Side-chain swaps in a minibinder against a Weissella helix-turn-helix protein

An aspartate stands out on the target surface considered here, a negative charge on a helix that also presents leucine and isoleucine. The target is a DNA-binding helix-turn-helix protein from Weissella, possibly a single domain of it, and the binder is a 94-residue minibinder. All structures and binding outcomes below come from computation, with no experimental measurement behind them.

Target sequence: MQLGEKITKLRQKMRMNQGEFARLIHVHQSTVSRYERNHIRPDTDTLLILSSLAEVSIHEFLSNRGE

Starting binder sequence: SAEGLAEFIPEDRIFTPEQARRILAAALFVLRRLERERRAAGRPPEARPRVARIRRRLRRRHPRMYGRVAVTARQIVRFLDDVGRELRRARAAL

In silico complex, binder last:
């Protein structure tokens, strides 16, 4: 599973639209859309935030095993 | 193998206070979600909520995450590992 798909699944599990999720992680809504489409890669602090929200280590969050 | 952050970021890499606060806010959001899940499951409120005690311990153990100073990647990883341990303990106690 690619990173963008993991971000989409996390957001949907939290029952948030892209705007709400963008406010939670302090980015613009268009940035969330770009993350989810794999157009840009989140920076390190955002990856730490995303892994924390997913309640897994950053190693596990970045793993390709979750296809 | 993929070691994630450690593979790309040295332990002494500096994060700004603003970056640290964003990471802290996400961790606190997860702790509040635990309390909401407990209430949704019909559990009675505790006289002194476990989540509030966890937040006080985390602040005491990791004061730089709450301050106006930069932190290292090592300090952030230690904080997040501690959050993970506290969450696992809290979920097991339910």
């Amino acid at each position: 599973m690619q990173l963008g798909e993991k971000i989409t699944k996390l957001r949907q599990k939290m029952r948030m639209n892209q705007g709400e999720f963008a406010r939670l992680i302090h980015v613009h809504q268009s940035t969330v859309s770009r993350y989810e489409r794999n157009h840009i890669r989140p920076d390190t602090d955002t990856l730490l935030i995303l892994s924390s929200l997913a309640e897994v280590s950053i190693h596990e969050f970045l793993s390709n095993r979750g296809e | 193998s993929a070691e994630g952050l450690a593979e790309f970021i040295p332990e002494d890499r500096i994060f700004t206070p603003e970056q640290a606060r964003r990471i802290l806010a996400a961790a606190l959001f997860v702790l509040r979600r635990l309390e909401r899940e407990r209430r949704a499951a019909g559990r009675p409120p505790e006289a002194r909520p476990r989540v509030a005690r966890i937040r006080r311990r985390l602040r005491r153990r990791h004061p730089r995450m709450y301050g106006r100073v930069a932190v290292t990647a090592r300090q952030i990883v230690r904080f997040l590992d501690d959050v993970g341990r506290e969450l696992r303990r809290a979920r097991a106690a339910l």

In the starting model, the binder meets the target through its N-terminal loop region and its first and fourth helices. Each trial makes one swap in the running best, initially the starting design, and is compared with it.

The first trial is Val30→Ile, in the binder's first helix, where valine rests against target Leu53 and Glu55. The variant scores far below the running best. Isoleucine keeps the same partners and binder Ile76 reaches target Leu48, but binder Arg33 loses its hydrogen bond to the target Leu53 backbone and its salt bridge to Glu55. The added methyl group may crowd a close fit and shift the helix.

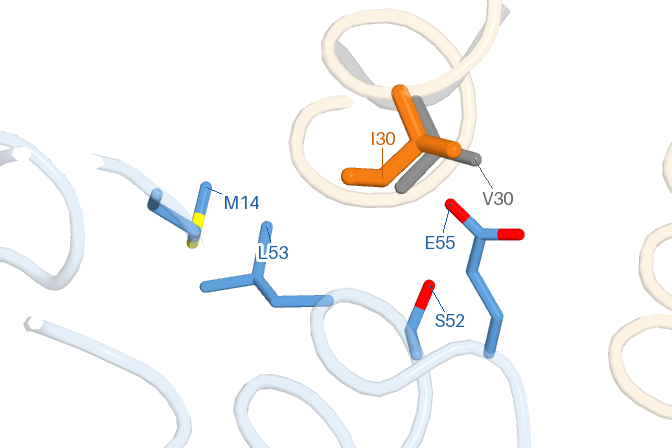
Val30→Ile near target Met14, Ser52, Leu53 and Glu55, with the old side chain in gray, the new one in orange and target residues in blue. Throughout, dashed lines are the polar contacts of just the one model drawn; the text counts only contacts that most of the models share.

Phe15→Asp alters a binder loop residue whose ring lies against target Thr44, Asp45 and Leu48. The result is a far poorer predicted binder, with no reliable placement on the target. Aspartate gives up the ring's broad nonpolar surface and would bring a negative charge close to target Asp45, both probably costly.

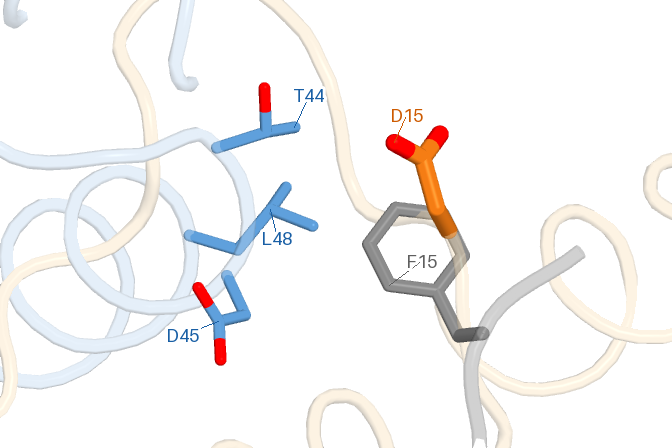
Phe15→Asp, with the variant overlaid on the earlier pose, beside target Thr44, Asp45 and Leu48.

Arg22→Ile is in the first helix. The arginine forms a salt bridge with target Asp45, hydrogen-bonds to Thr46 and the Ile25 backbone, and lies along His26 and Ile49. This variant falls far below the running best, and its pose is uncertain. Short, branched and nonpolar, isoleucine cannot supply the charge or the hydrogen bonds, which likely explains the drop.

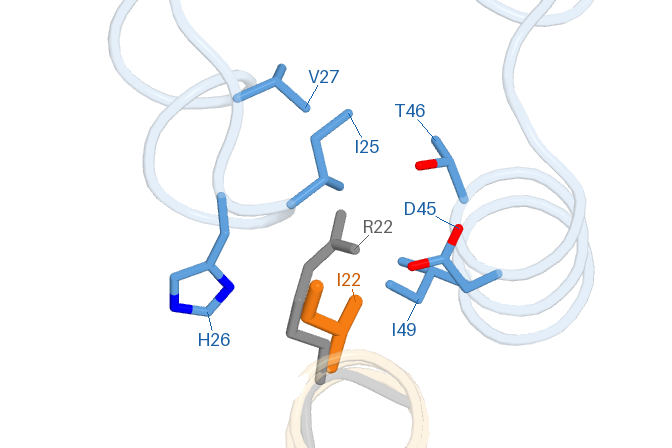
Arg22→Ile, with the variant overlaid on the earlier pose, among target Ile25, His26, Asp45, Thr46 and Ile49.

Arg33→Lys lies farther along that helix, where arginine pairs with target Glu55 and hydrogen-bonds to the Leu53 backbone. The variant scores about level with the running best and is not kept. Lysine only grazes target Glu55, which suggests that arginine's particular bonds add little as long as the side chain stays positive.

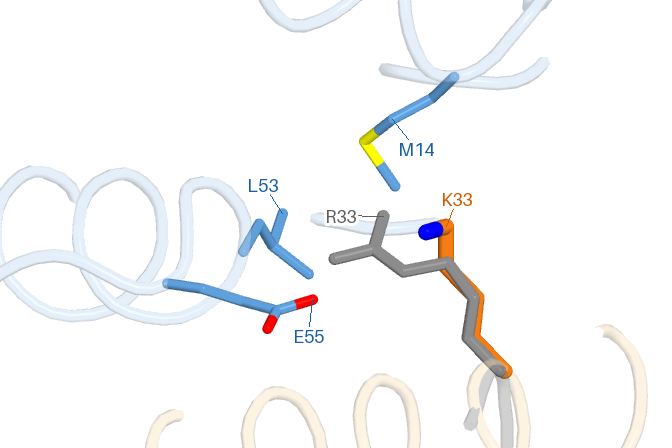
Arg33→Lys near target Met14, Leu53 and Glu55.

Arg22→Met returns to the arginine that links target Asp45, Thr46 and the Ile25 backbone. It yields a much poorer predicted binder that finds no dependable pose. Methionine is long and flexible enough to mimic arginine's stem, so length alone seems insufficient without the charged, hydrogen-bonding tip.

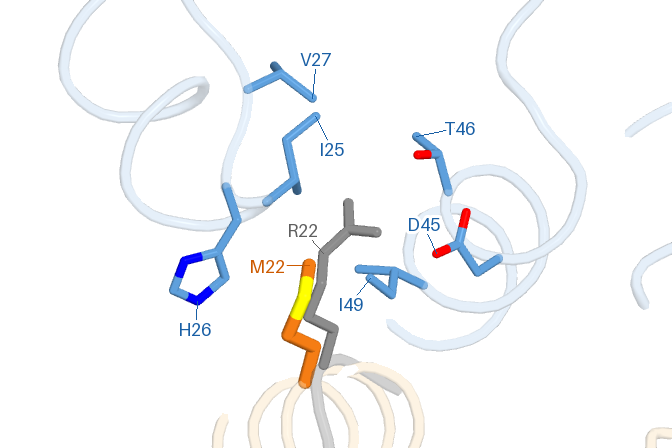
Arg22→Met among target Ile25, His26, Asp45, Thr46 and Ile49.

Phe29→Glu replaces a first-helix ring that sits among target Met14, Met16, Leu24 and Leu53. The design scores well below the running best, a large drop, and cannot be placed with confidence. That patch is nonpolar, and a carboxylate buried there would probably shed its water with no partner to compensate.

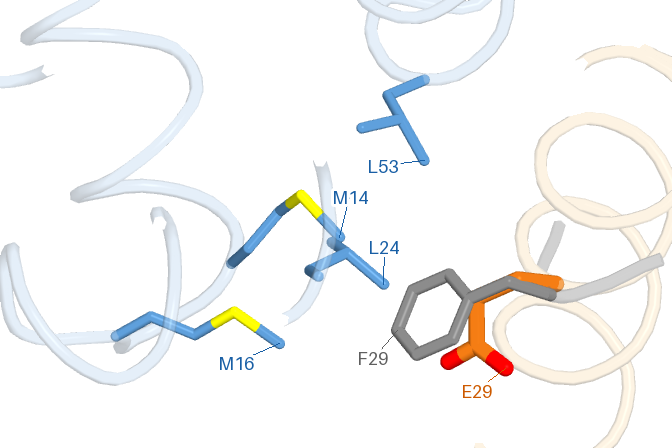
Phe29→Glu beside target Met14, Met16, Leu24 and Leu53.

Arg22→Tyr puts an aromatic side chain where arginine runs past target His26 and Ile49 and pairs with Asp45. Predicted binding is far poorer, and the model settles on no clear arrangement. Tyrosine offers bulk and a hydroxyl but no charge. Taken with isoleucine and methionine, it suggests that this site depends on a positive group able to donate several hydrogen bonds.

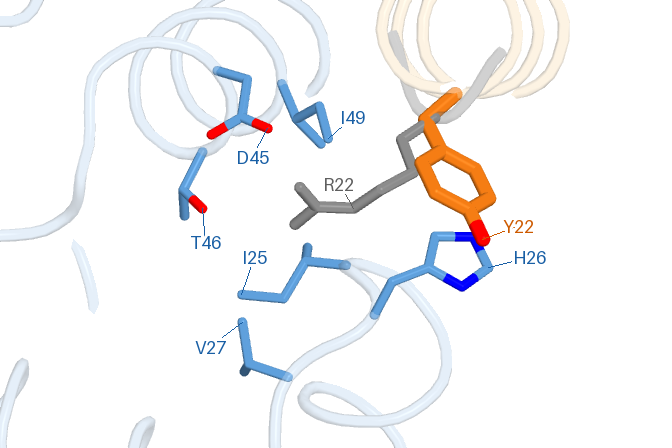
Arg22→Tyr among target Ile25, His26, Asp45, Thr46 and Ile49.

Arg91→Asn is in the binder's fourth helix, where arginine makes a salt bridge to Glu55 in a target loop. The variant ranks far below the running best and lacks a trustworthy pose. Asparagine is neutral and much shorter, so it presumably cannot hold this end of the helix to the glutamate.

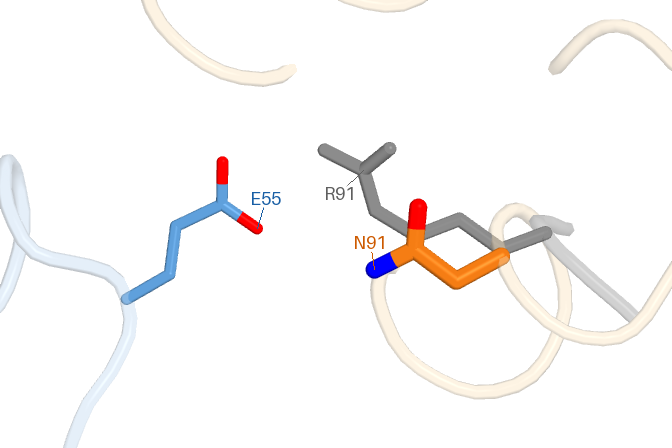
Arg91→Asn, with the variant overlaid on the earlier pose, near target Glu55.

Val30→Ala shortens the binder side chain that touches target Leu53 and Glu55. A far poorer predicted binder results, with its position on the target unresolved. Alanine probably leaves a gap against the leucine. Since isoleucine also fares badly, the position appears sensitive to size in both directions.

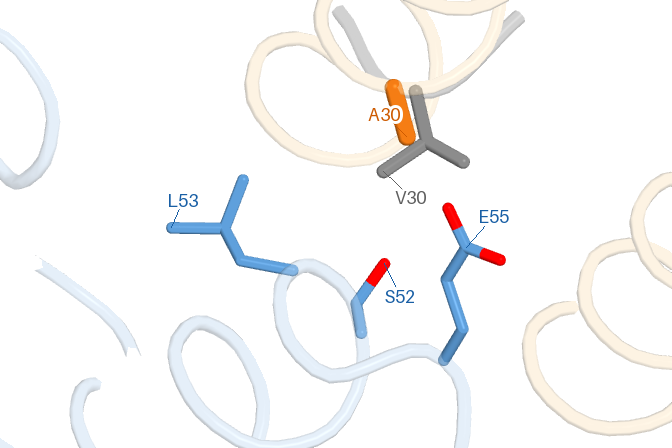
Val30→Ala near target Ser52, Leu53 and Glu55.

Phe15→Gln exchanges the loop ring covering target Thr44, Asp45 and Leu48 for a neutral amide. This design scores far below the running best, and no convincing pose emerges. Because glutamine carries no charge, repulsion from target Asp45 cannot be the common explanation at this position, and loss of the ring's packing is the likelier one.

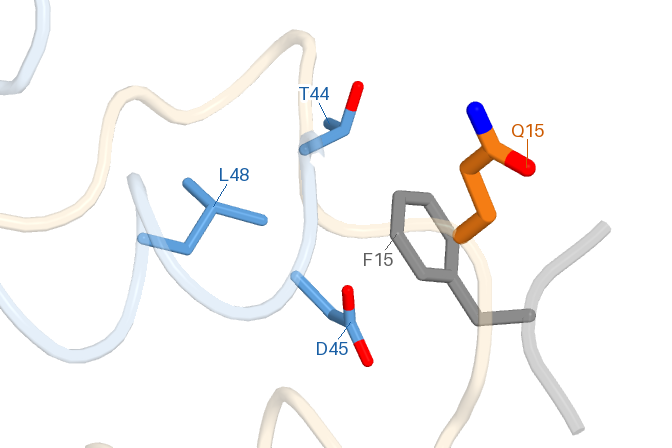
Phe15→Gln, with the variant overlaid on the earlier pose, beside target Thr44, Asp45 and Leu48.

Ala26→Glu changes a small first-helix residue tucked against target Ile49 and Leu53. The swap makes a much poorer predicted binder, whose placement is doubtful. Glutamate is both larger and charged, and either property could be unwelcome against this nonpolar surface. The trial does not separate the two.

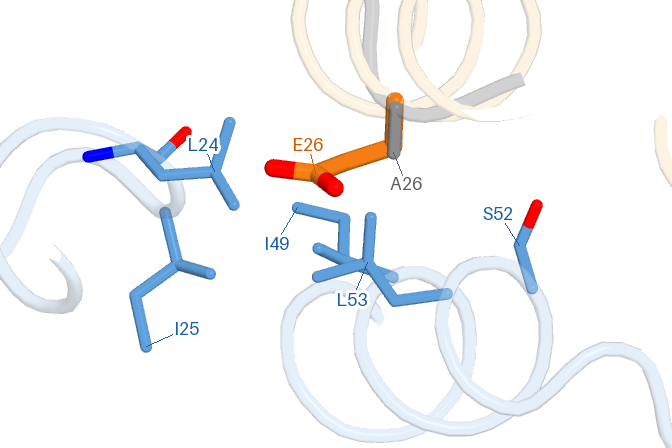
Ala26→Glu among target Leu24, Ile25, Ile49, Ser52 and Leu53.

Glu3→Leu sits in the binder's N-terminal loop, where glutamate only brushes target His59. The variant scores above the running best and takes its place. Leucine makes no lasting contact with the target, and binder Ala26 loses its contact with target Leu53 in this model. The contacts do not explain the gain.

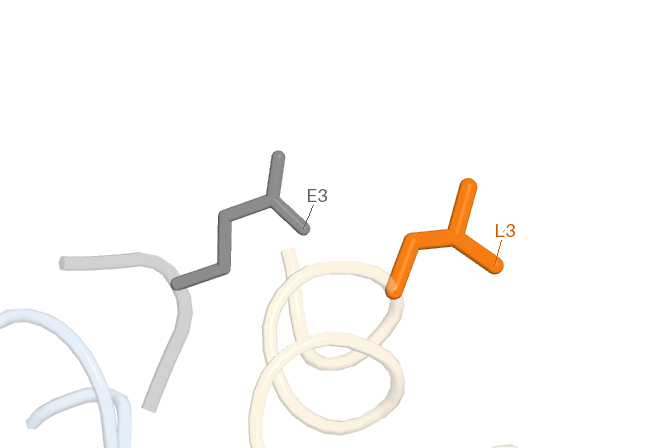
Glu3→Leu, with the old binder overlaid on the new pose and no target residue close enough to draw.

Arg33→Glu, made with Leu3 in place, reverses the charge of the binder residue that bonds to target Glu55 and the Leu53 backbone. It is a far poorer predicted binder than the running best. The new glutamate has no consistent partner on the target. Given that lysine is tolerated, repulsion from target Glu55 is a more plausible cause than the loss of arginine's specific bonds.

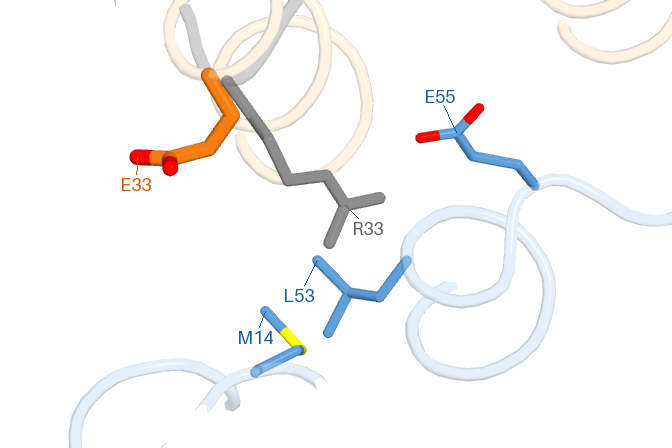
Arg33→Glu near target Met14, Leu53 and Glu55.

Leu87→Tyr is in the fourth helix, where leucine leans on target Glu55. The variant lands far below the running best, without a well-defined pose. The longer, rigid ring may not fit between this helix and the target loop, though no reliable model is available to confirm a clash.

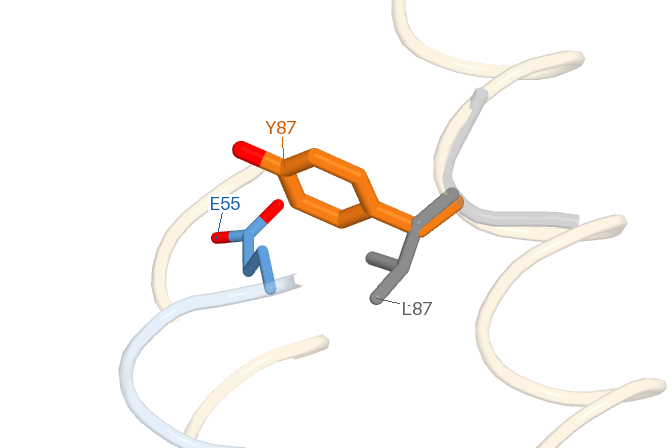
Leu87→Tyr, with the variant overlaid on the earlier pose, near target Glu55.

Gly84→Asn adds a side chain one turn earlier in the same helix, where glycine has no regular contact with the target. This is a better predicted binder, and it becomes the running best, carrying Leu3 and Asn84. The asparagine lies against target Glu55 and Val56 and hydrogen-bonds to the Val56 backbone. Elsewhere, binder Ile9 gains target Leu48, binder Ile23 gains target Ile49, and binder Phe29 parts from target Leu53. Binder Arg33 gives up its bonds to target Leu53 and Glu55 and rests on Met14. Loops often leave backbone groups free for an amide to bond with, so the new hydrogen bond is a likely source of the gain. Replacing glycine may also steady the helix.

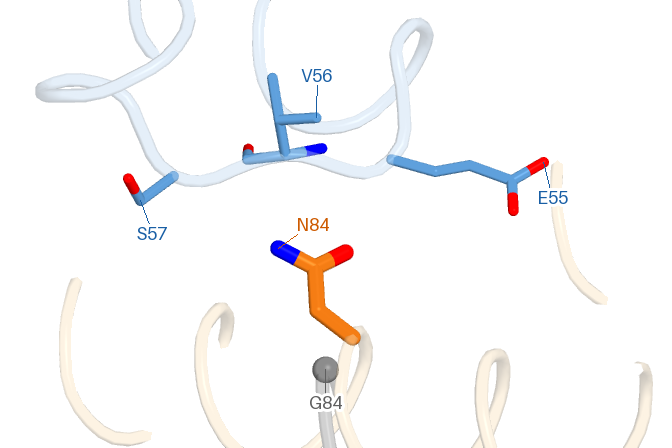
Gly84→Asn beside target Glu55, Val56 and Ser57.

Ile9→Leu changes the branching of a binder loop residue that touches target Thr44 and Leu48. Predicted binding is essentially unchanged, and isoleucine stays. Leucine keeps target Leu48 and trades Thr44 for Ile58, while binder Leu5 reaches target Ile58 and His59 and binder Phe8 reaches target Thr44. The loop seems able to rearrange into a comparable fit.

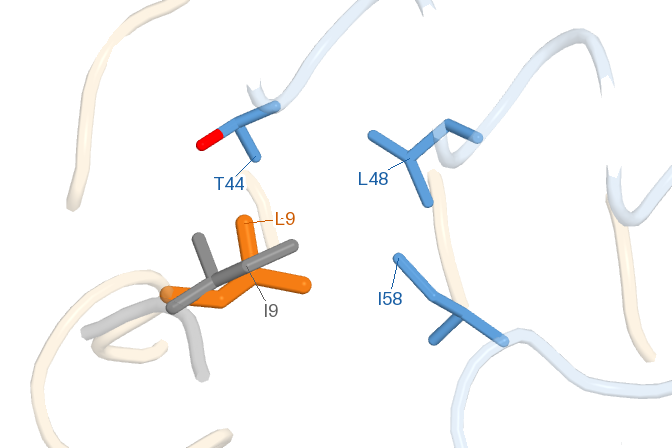
Ile9→Leu among target Thr44, Leu48 and Ile58.

Ala2→Val enlarges a residue at the binder's N-terminal end that has no persistent target contact. The variant scores about the same as the running best and is set aside. Valine also stays clear of the target, which probably accounts for the lack of effect.

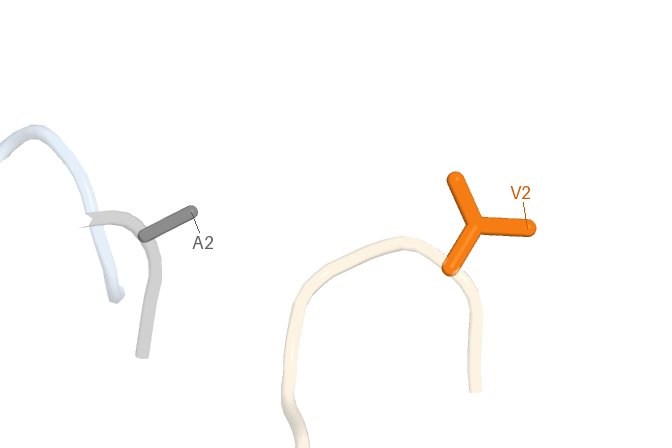
Ala2→Val, with the old binder overlaid on the new pose and no target residue close enough to draw.

Leu3→Arg places a positive charge at the neighboring loop position, where leucine does not engage the target. The two designs score about evenly, so leucine is retained. Arginine finds no stable partner either. That such different side chains perform alike hints that the earlier gain comes from removing glutamate rather than from adding leucine.

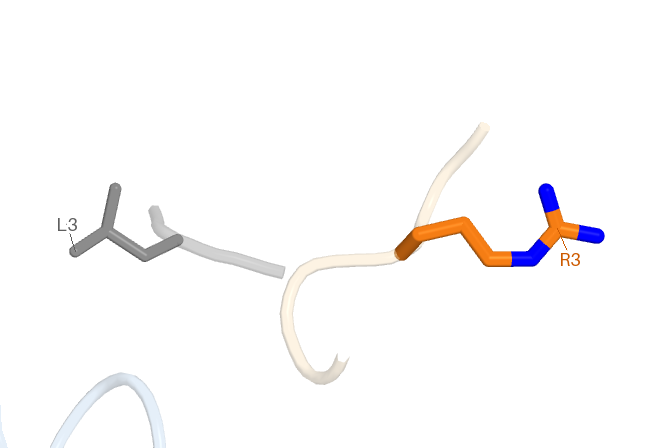
Leu3→Arg, with the old binder overlaid on the new pose and no target residue close enough to draw.

Val30→Leu lengthens the first-helix residue set against target Leu53 and Glu55. The design scores below the running best and is not adopted. Leucine keeps target Leu53 but loses Glu55, binder Leu80 picks up target Ser52, and binder Asn84 loses its hydrogen bond to the target Val56 backbone. As with isoleucine, extra bulk appears to disturb neighboring contacts, and valine remains preferred over both larger and smaller alternatives.

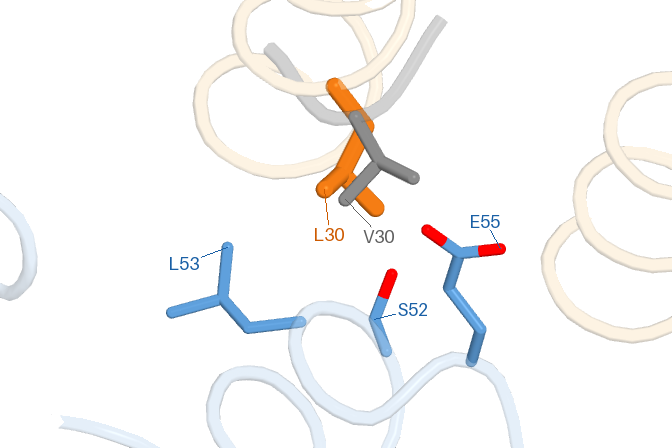
Val30→Leu near target Ser52, Leu53 and Glu55.

The best design overall is Glu3→Leu/Gly84→Asn. It scores far above the starting design, and its interface is predicted with confidence.

Final binder sequence: SALGLAEFIPEDRIFTPEQARRILAAALFVLRRLERERRAAGRPPEARPRVARIRRRLRRRHPRMYGRVAVTARQIVRFLDDVNRELRRARAAL

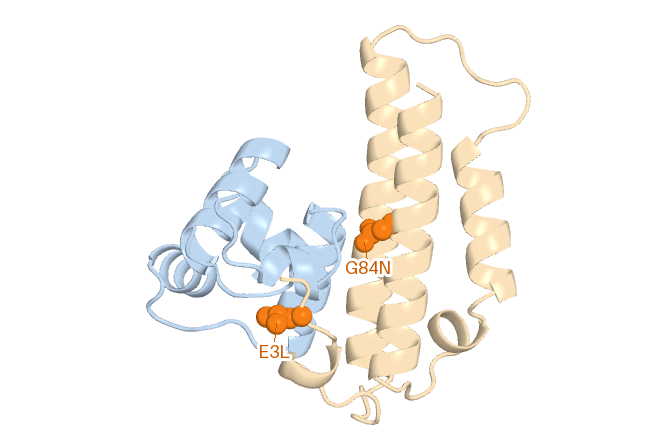
The whole final complex, with the target in pale blue, the binder in pale orange and the side chains that differ from the start as orange spheres.

For this target, the predictions favor nonpolar packing flanked by well-placed polar bonds. On the binder, they favor a large nonpolar side chain, here phenylalanine, at position 15 over target Thr44, Asp45 and Leu48, and at position 29 against target Met14, Met16 and Leu24. Along target Ile49 and Leu53, they favor a small residue at position 26 and valine at position 30. Binder Ile23, Ile76 and Leu80 also cover target Leu48 in the final model, but their importance is untested.

The favored polar anchors are binder Arg22, paired with target Asp45 and the Ile25 backbone, binder Arg91, paired with target Glu55, and binder Asn84, bonded to the target Val56 backbone. Binder position 33 accepts arginine or lysine and position 9 isoleucine or leucine, while positions 2 and 3 allow some variety, provided glutamate is avoided at 3. The predictions disfavor acidic residues at binder positions 15, 26, 29 and 33, glutamine at 15, neutral replacements for Arg22 or Arg91, a change of size at 30, and tyrosine in place of Leu87.